# Shaping an antibody against a RelE/ParE family toxin

Our target is a RelE/ParE family toxin from a bacterial type II toxin-antitoxin system: MSSYQFTPQAVEDLFEIWSYIAADDLDAADRVEEAIHTACGFLSDTPLAGRIREDLTALPLRFWIVQPYRNYWIAYHPEKKPLHVIRIIHAARNIPNILR

Our starting binder is an antibody Fv: VH: EVQLQESGPSLVKPSQTLSLTCSVTGDSISGSFWSWIRKFPGNKLEYMGYIHRGTLDVYHPSLKSRISITRDTSKNQYYLQLNSVTTEDTATYYCARILRGYWGQGTSVTVSS VL: DIVLTQSPATLSVTPGDSVSLSCRASQSVGTSVHWYQQKSHESPRLLIKYASSPISGIPSRFSGSGSGTDFTLSINSVETEDFGMYFCQQFHSLLLTFGGGTKLEIK

Predicted complex (target, then binder):
């Protein structure tokens, strides 16, 4: 099984991101998806690498900026094994409004 | 060039488990949206589900209790298991990277006593 | 479930005719619709992605249009190689669905 787990909303987030990019460039969509999964694998090994952002949410989440696609953020719960990925968010969106 | 090839039995008895393999070359199955689709007699296509990286699989609601899609990334293969088959499961089964439009050749499966 | 209704179920034509195939969705799917061709004994072939964008290598006689709930695949001057089944497919939701298909056959 995977070293990280997506919530149902994170699965929907990934699907929406992939589909948005793929309308113009299928290979770019795959590269962004791969970068997101690579970041999630890294976070499963290093769960404290992301930053706490109390300015964005009161929830006990950490945030990681996906490299090299810095417009995508991973919001995750660092204490679960497998690692729980809560949301995958485009940085232009209103992040406090998206998080519950 | 991406190629997908289905393999498995062509005849399965009712109540048994149908097990199929998709072998993929030219792309890695570590990505998402690797799927199984079937075509019934009469040309109706049904999306069965896909394997998702990160553990949340998406299955057709009518199959949810009987279907499993798994993968072995070291072999670059993914699998369909459909439990408790009936004659209504007779179809041509395809593996696909559906959102990119890559399909296997299809394998005909008959469920019969 | 998002239901896709294709019409007509069968379309009988002579090569050289121009035709339009309809796909209607039970709710808005934006432009998240693909069109497939499936000839006898072959796998489905993606023709049109995202309602209107042809796949590279697809003959120019194929075109797609529509958004929301009403989608059309047009074939200008049907050739003998075009006979077969045509399916629309939506990916607006994670539960992907197909239309019932239109059979394009020789008159």
């Amino acid at each position: 099984m995977s070293s990280y787990q997506f919530t149902p909303q994170a699965v929907e987030d990934l699907f929406e991101i992939w589909s948005y990019i793929a309308a113009d460039d299928l290979d770019a969509a795959d590269r962004v998806e791969e970068a997101i999964h690579t970041a999630c694998g890294f976070l499963s090994d290093t769960p404290l690498a992301g930053r706490i952002r109390e300015d964005l949410t009161a929830l006990p989440l950490r945030f990681w900026i996906v490299q090299p696609y810095r417009n995508y953020w991973i919001a995750y719960h660092p204490e679960k094994k497998p690692l729980h990925v809560i949301r995958i968010i485009h940085a232009a969106r209103n992040i406090p409004n998206i998080l519950r | 060039e991406v190629q997908l090839q289905e393999s498995g039995p062509s005849l399965v008895k009712p109540s048994q488990t149908l097990s199929l393999t998709c072998s993929v070359t030219g792309d890695s199955i570590s990505g998402s949206f690797w799927s199984w689709i079937r075509k019934f007699p009469g040309n109706k296509l049904e999306y069965m589900g896909y394997i998702h990286r990160g553990t949340l699989d998406v299955y057709h609601p009518s199959l949810k209790s009987r279907i499993s899609i798994t993968r072995d990334t070291s072999k670059n293969q993914y699998y369909l298991q459909l439990n408790s088959v009936t004659t209504e499961d007779t179809a041509t089964y395809y593996c696909a990277r559906i959102l990119r439009g890559y399909w296997g050749q299809g394998t005909s499966v008959t469920v019969s006593s | 479930d998002i239901v896709l209704t294709q019409s007509p179920a069968t379309l009988s034509v002579t090569p050289g005719d121009s035709v339009s195939l309809s796909c209607r969705a039970s709710q808005s799917v934006g432009t998240s619709v693909h069109w497939y061709q499936q000839k006898s004994h072959e796998s489905p072939r993606l023709l049109i992605k995202y309602a209107s964008s042809p796949i590279s290598g697809i003959p120019s006689r194929f075109s797609g249009s529509g958004s929301g709930t009403d989608f059309t695949l047009s074939i200008n001057s049907v050739e003998t190689e075009d006979f077969g089944m045509y399916f629309c497919q939506q990916f607006h939701s994670l539960l992907l669905t197909f239309g019932g298909g239109t059979k394009l056959e020789i008159k």

The site is mostly helical, running from V11 to H37, with S2, Y4 and F6 alongside. It offers nonpolar side chains such as F15, W18 and L26, and acidic ones such as D27, D30, E33 and E34. Binder residues are always labeled heavy or light and numbered sequentially along each chain; unlabeled residues are the target's.

All structures here are modeled, so take every binding effect as a prediction rather than a measurement.

## 1. Heavy 56 and light 94

We begin with L to Y at both heavy position 56 and light position 94. The heavy leucine touches V11; the light one touches V11, E12 and F15. This variant is predicted to bind no differently from the starting design, which we keep. The tyrosines preserve those contacts, heavy Y56 adds F6, and light L96 reaches F15. Larger rings apparently fit without helping.

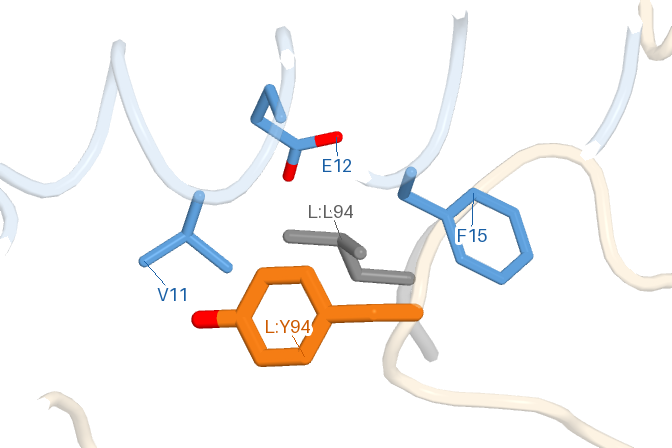
L to Y at light 94 beside V11, E12 and F15, with the old side chain gray, the new orange and target residues blue. Only one of the repeated predictions is pictured each time, with dashes for its possible hydrogen bonds; the discussion ignores those that don't recur across predictions.

## 2. Heavy 54

Next is G to R at heavy position 54, in CDR-H2, where glycine grazes S2, Y4 and Q5. Relative to the best design so far, this makes a poorer predicted binder, and we drop it. The model cannot place the variant reliably, so crowding by arginine is only a guess.

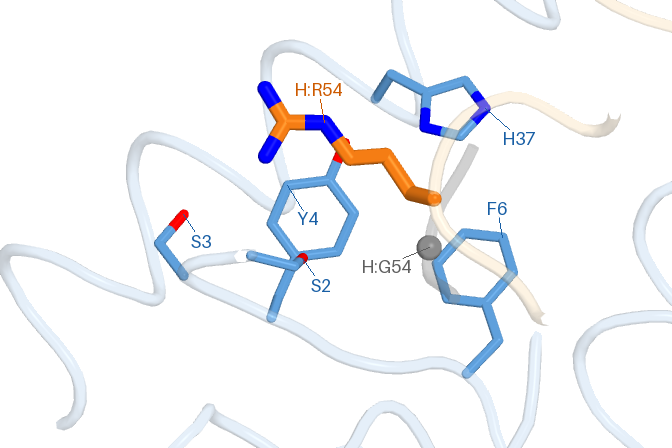
G to R at heavy 54 near S2, Y4, F6 and H37.

## 3. Heavy 32 and 100

Take S to G at heavy position 32 and R to Y at heavy position 100. The serine hydrogen-bonds to E33; the arginine rests on L26 and forms salt bridges with D27 and D30. The computed outcome is a loss, so neither stays. The pose is too uncertain to read, though both substitutions remove groups suited to acidic partners.

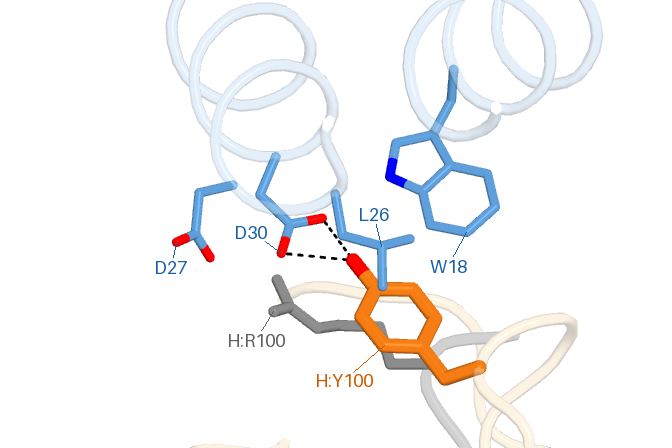
R to Y at heavy 100 near W18, L26, D27 and D30.

## 4. Heavy 100

Now try R to K at heavy position 100, the CDR-H3 contact with L26, D27 and D30. We expect this variant to bind as avidly as the best design so far, and arginine stays. Lysine retains only the D30 salt bridge, suggesting that positive charge matters more than the full set of contacts.

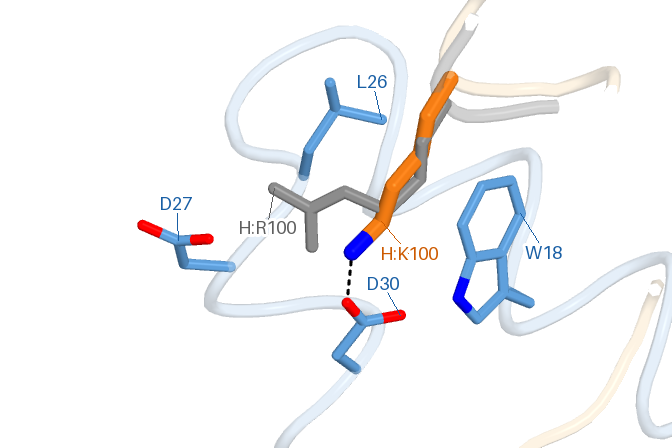
R to K at heavy 100 near L26, D27 and D30.

## 5. Light 91 and 94

In CDR-L3, we make F to N at light position 91 and L to I at light position 94. Both old residues touch F15, and the leucine also meets V11 and E12. This variant is a stronger predicted binder and becomes the best design so far. Light N91 only skims F15, W18 and S19, light I94 keeps E12 and F15, and heavy L99 leaves F15. Thinner contacts do not explain the gain, and we cannot credit either substitution alone.

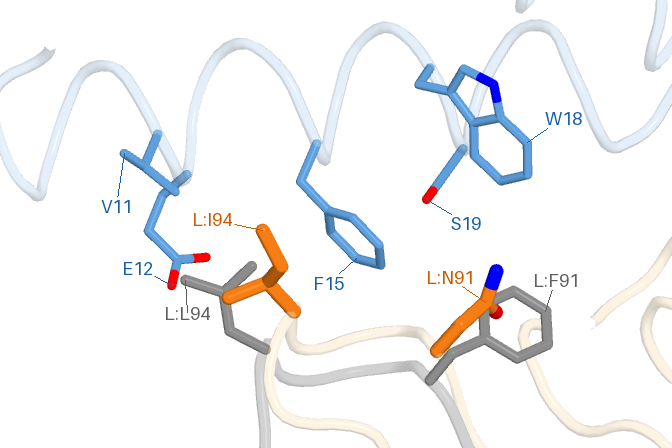
F to N at light 91 and L to I at light 94 around E12, F15, W18 and S19.

## 6. Heavy 52 and light 49

Consider H to M at heavy position 52 with K to L at light position 49. The histidine packs against and hydrogen-bonds to E33 and H37; the framework lysine has no lasting target contact. Together they make a better binder in the model, and both carry forward. Heavy M52 lies against L14, while light L49 stays out of contact. Flexible, nonpolar methionine may suit that leucine, but the framework change could also contribute.

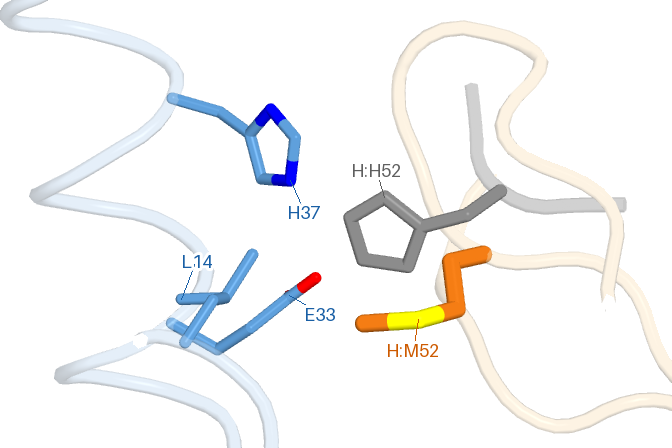
H to M at heavy 52 among L14, E33 and H37.

## 7. Heavy 32 and 33

In CDR-H1 come S to N at heavy position 32 and F to L at heavy position 33. The serine bonds to E33, and the phenylalanine packs against F15 and W18. The predicted outcome is a large loss, and we discard both. Heavy N32 still bonds to E33, but heavy L33 reaches only W18, and light Y50 loses its hydrogen bond to the S19 backbone. Leucine may be too small to span both rings, though it is not tested alone.

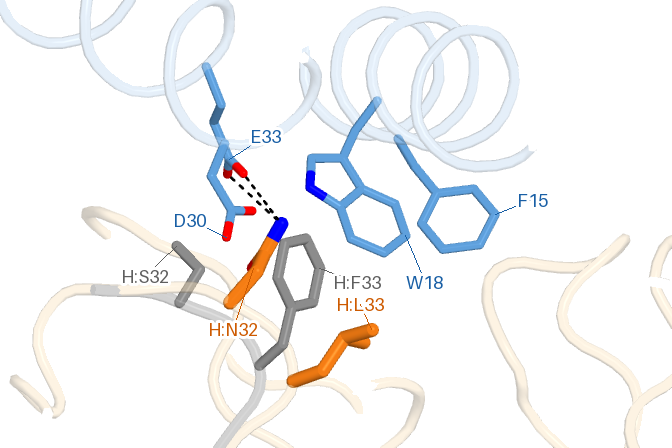
S to N at heavy 32 and F to L at heavy 33 near F15, W18 and E33.

## 8. Heavy 56 and light 94

Here we pair L to I at heavy position 56 with I to L at light position 94. The old residues touch F6 and F15, respectively. This variant should bind about as avidly as the best design so far, which stands. Both new residues add V11, and light L94 adds E12. These similar nonpolar side chains seem largely interchangeable.

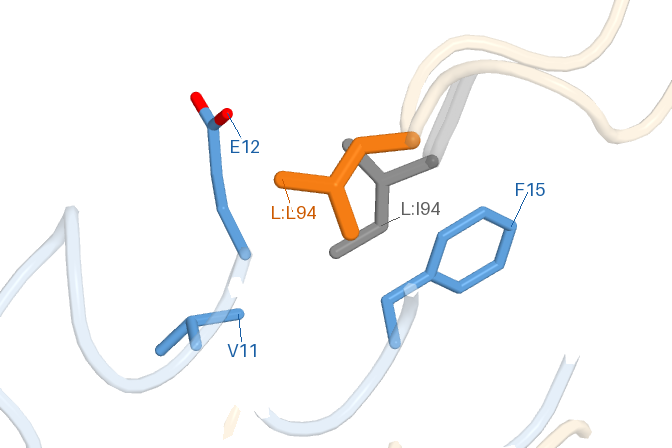
I to L at light 94 beside V11, E12 and F15.

## 9. Light 93

Next comes S to P at light position 93, where serine brushes F15. This variant is predicted to be a much weaker binder, and we leave it behind. The pose shifts: proline grazes E12, heavy I98 and light N91 meet F15, and heavy R53 loses its E34 salt bridge. Proline's constrained backbone may reshape CDR-L3, with distant consequences.

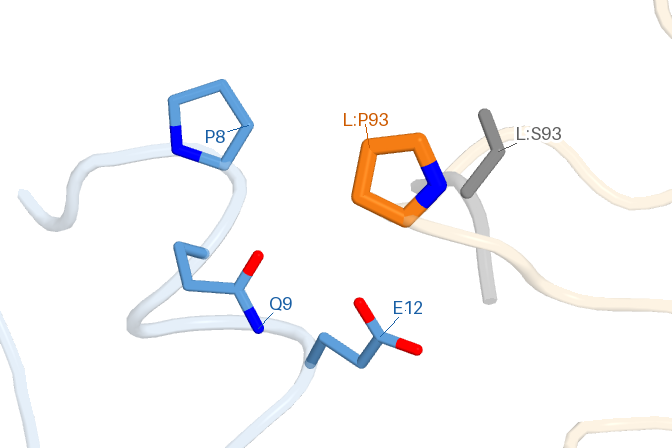
S to P at light 93 near P8, Q9 and E12, with the old binder overlaid on the new pose.

## 10. Light 50

In CDR-L2, try Y to D at light position 50. The tyrosine lies across A22 and A23 and hydrogen-bonds to the S19 backbone. The substitution makes a far poorer predicted binder, so tyrosine stays. Aspartate touches only A23, and although light N91 gains a bond to S19, the salt bridge from heavy R53 to E34 disappears. A short acid is probably poor cover for these alanines.

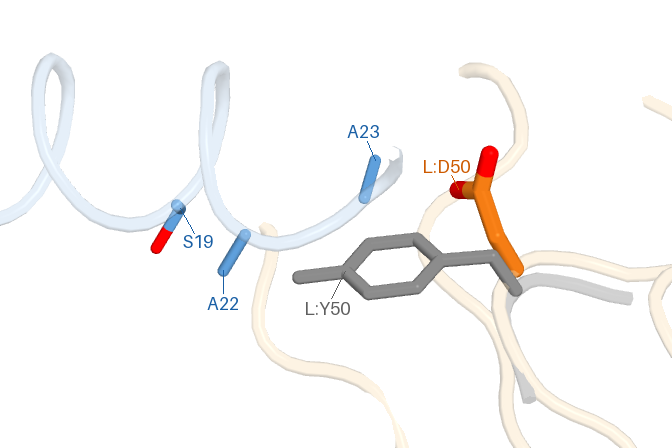
Y to D at light 50 beside S19, A22 and A23.

## 11. Heavy 55

Now we make T to G at heavy position 55, which has no persistent target contact in the best design so far. The modeled outcome is a gain, and we adopt it. Glycine makes no steady contact either, but heavy R53 gains a salt bridge with E33, and light N91 bonds to S19. Added backbone freedom may let CDR-H2 position its arginine better.

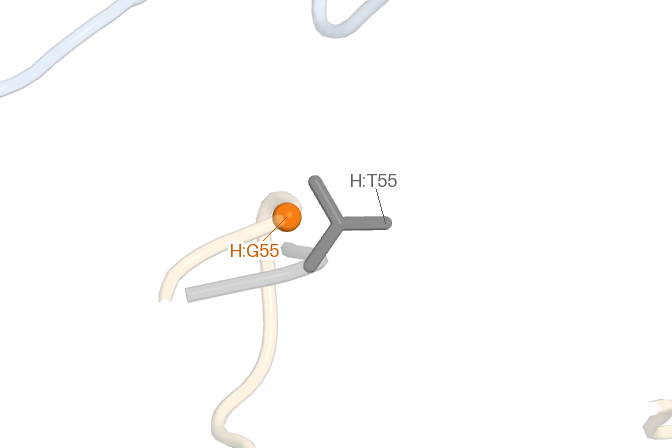
T to G at heavy 55, with no target residue close enough to draw.

## 12. Light 93

Take S to G at light position 93, again at the fringe of F15. We expect binding as avid as that of the best design so far, and keep serine. Glycine also just brushes F15, while heavy contacts appear with S2, E33 and H37 and light I94 leaves V11. The serine side chain seems dispensable, supporting a backbone explanation for proline's effect.

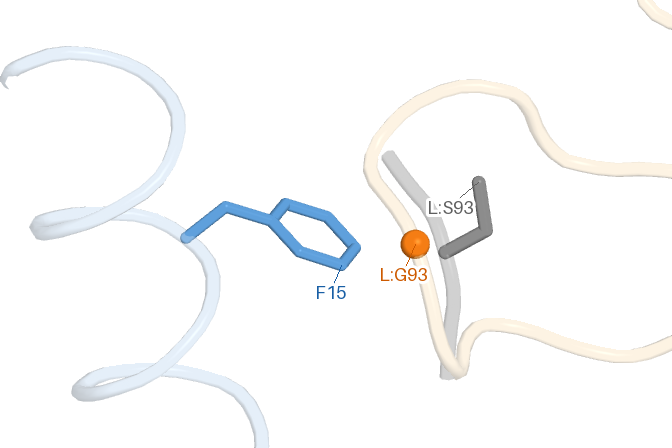
S to G at light 93 near F15.

## 13. Heavy 50 and 97

We combine Y to W at heavy position 50 with R to Y at heavy position 97. In this model the old residues only graze F15 and D30, respectively. The variant is a far weaker predicted binder, and neither substitution stays. Heavy W50 packs against F15 and heavy Y97 hydrogen-bonds to D30, but light Y50 and light N91 lose their S19 bonds, and heavy L56 leaves V11. Added bulk, lost charge or both could be responsible.

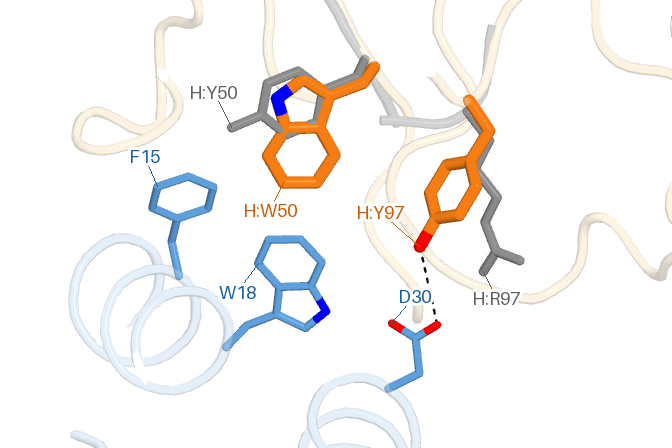
Y to W at heavy 50 and R to Y at heavy 97 near F15, W18 and D30.

## 14. Heavy 56 and light 32

Consider L to I at heavy position 56, against F6 and V11, with S to Y at light position 32, a CDR-L1 residue skimming S19. The pair makes a better predicted binder, and both carry forward. Heavy I56 keeps the same partners, and light Y32 packs against S19. Heavy L99 gains L26 and light L96 gains F15, while light I94 leaves V11 and light N91 loses a backbone hydrogen bond to S19. The new ring may help by covering more helix, but no variant isolates it.

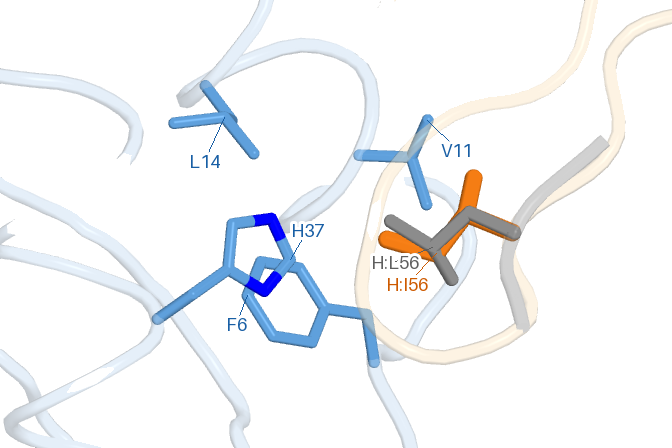
L to I at heavy 56 near F6, V11, L14 and H37.

## 15. Heavy 54 and light 96

Try G to R at heavy position 54 with L to F at light position 96. The glycine sits at the edge of S2, Y4 and H37; the leucine contacts F15. Against the best design so far, the computed outcome is a loss, and we drop both. Heavy R54 bridges to E34 and touches H37, and light F96 keeps F15, but light Y50 and light N91 lose their S19 bonds. Those losses may outweigh the new salt bridge.

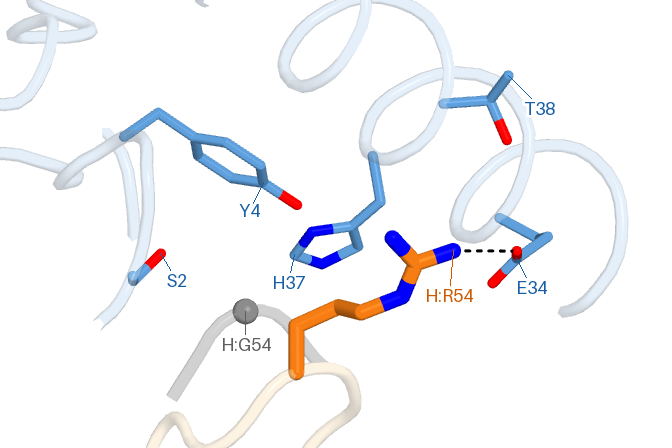
G to R at heavy 54 near S2, Y4, E34 and H37.

## 16. Heavy 53

Next is R to N at heavy position 53, which forms salt bridges with E33 and E34 and packs against E34 and H37. This variant should bind far less avidly in the model, so arginine stays. Asparagine retains H37 and adds a backbone hydrogen bond there, but both salt bridges vanish, as does light N91's bond to S19. The glutamates probably need a long, positive partner.

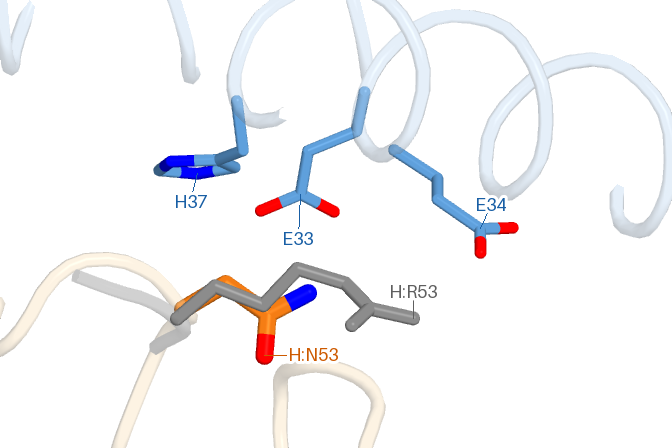
R to N at heavy 53 beside E33, E34 and H37.

## 17. Heavy 54 and 100

We pair G to S at heavy position 54, near S2, Y4 and H37, with R to I at heavy position 100, which engages L26, D27 and D30. This variant is predicted to be weaker than the best design so far, and we set it aside. Heavy S54 packs against and hydrogen-bonds to Y4, but heavy I100 only brushes L26, and heavy L99 loses L26. The new bond may not make up for the missing salt bridges.

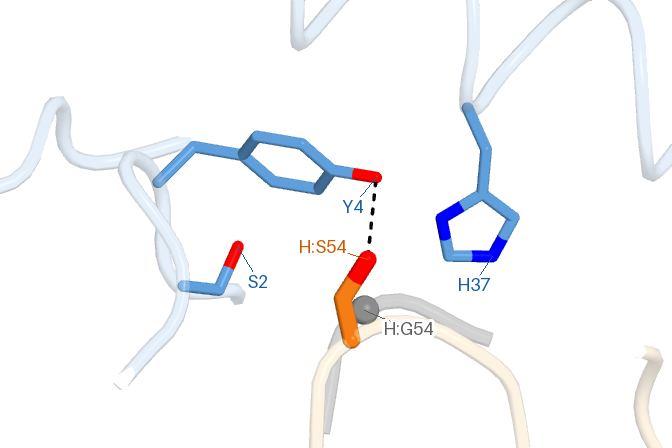
G to S at heavy 54 near S2, Y4 and H37.

## 18. Heavy 100

Now take R to I alone at heavy position 100, the partner of L26, D27 and D30. This makes a poorer predicted binder, and we keep arginine. Isoleucine merely grazes L26 and D30, and heavy L99 again loses L26. Since lysine is tolerated, lost charge is the likely cause. The previous variant's loss therefore need not come from its serine.

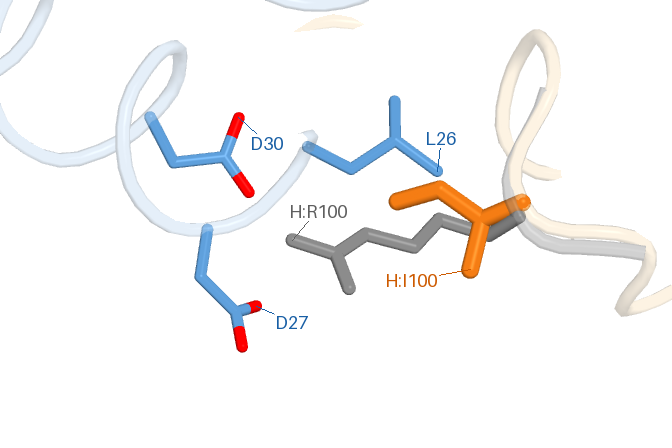
R to I at heavy 100 near L26, D27 and D30.

## What this target wants

The best design overall is variant 14: VH: EVQLQESGPSLVKPSQTLSLTCSVTGDSISGSFWSWIRKFPGNKLEYMGYIMRGGIDVYHPSLKSRISITRDTSKNQYYLQLNSVTTEDTATYYCARILRGYWGQGTSVTVSS VL: DIVLTQSPATLSVTPGDSVSLSCRASQSVGTYVHWYQQKSHESPRLLILYASSPISGIPSRFSGSGSGTDFTLSINSVETEDFGMYFCQQNHSILLTFGGGTKLEIK

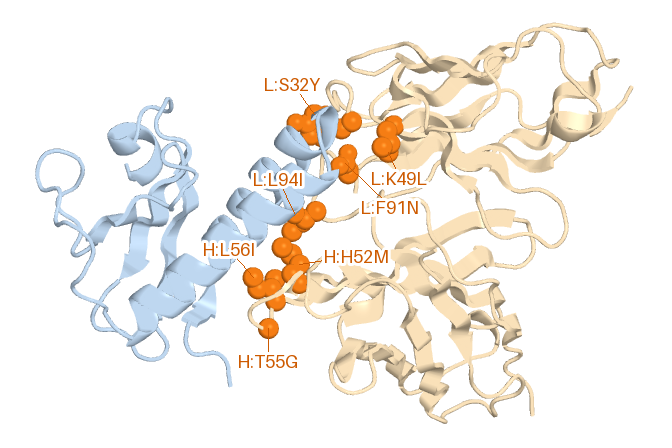
The whole final complex, with the target pale blue, the binder pale orange and side chains that differ from the start as orange spheres.

It carries heavy M52, G55 and I56 and light Y32, L49, N91 and I94. Its predicted binding is far better than the starting design's, and its interface is modeled with confidence.

The predictions favor positive side chains facing the acidic residues: heavy R53 at E33 and E34, and arginine or lysine at heavy 100 for D30. Heavy R97 also pairs with D30, and heavy S32 bonds to E33.

They favor nonpolar cover elsewhere: heavy F33 across F15 and W18, heavy I98 and L99 on W18, heavy M52 on L14, heavy I56 on F6 and V11, and light I94 and L96 on F15. Around S19, they favor light Y50, with support from light Y32 and N91, two residues adopted only alongside other substitutions. Glycine suits heavy 55, perhaps by freeing the loop.

They argue against neutralizing heavy 53 or 100, aspartate at light 50, proline at light 93 and, less firmly, arginine at heavy 54 or shrinking heavy F33. On this surface, an added contact is not enough to predict a gain, especially if it costs the existing salt bridges or the bonds to S19.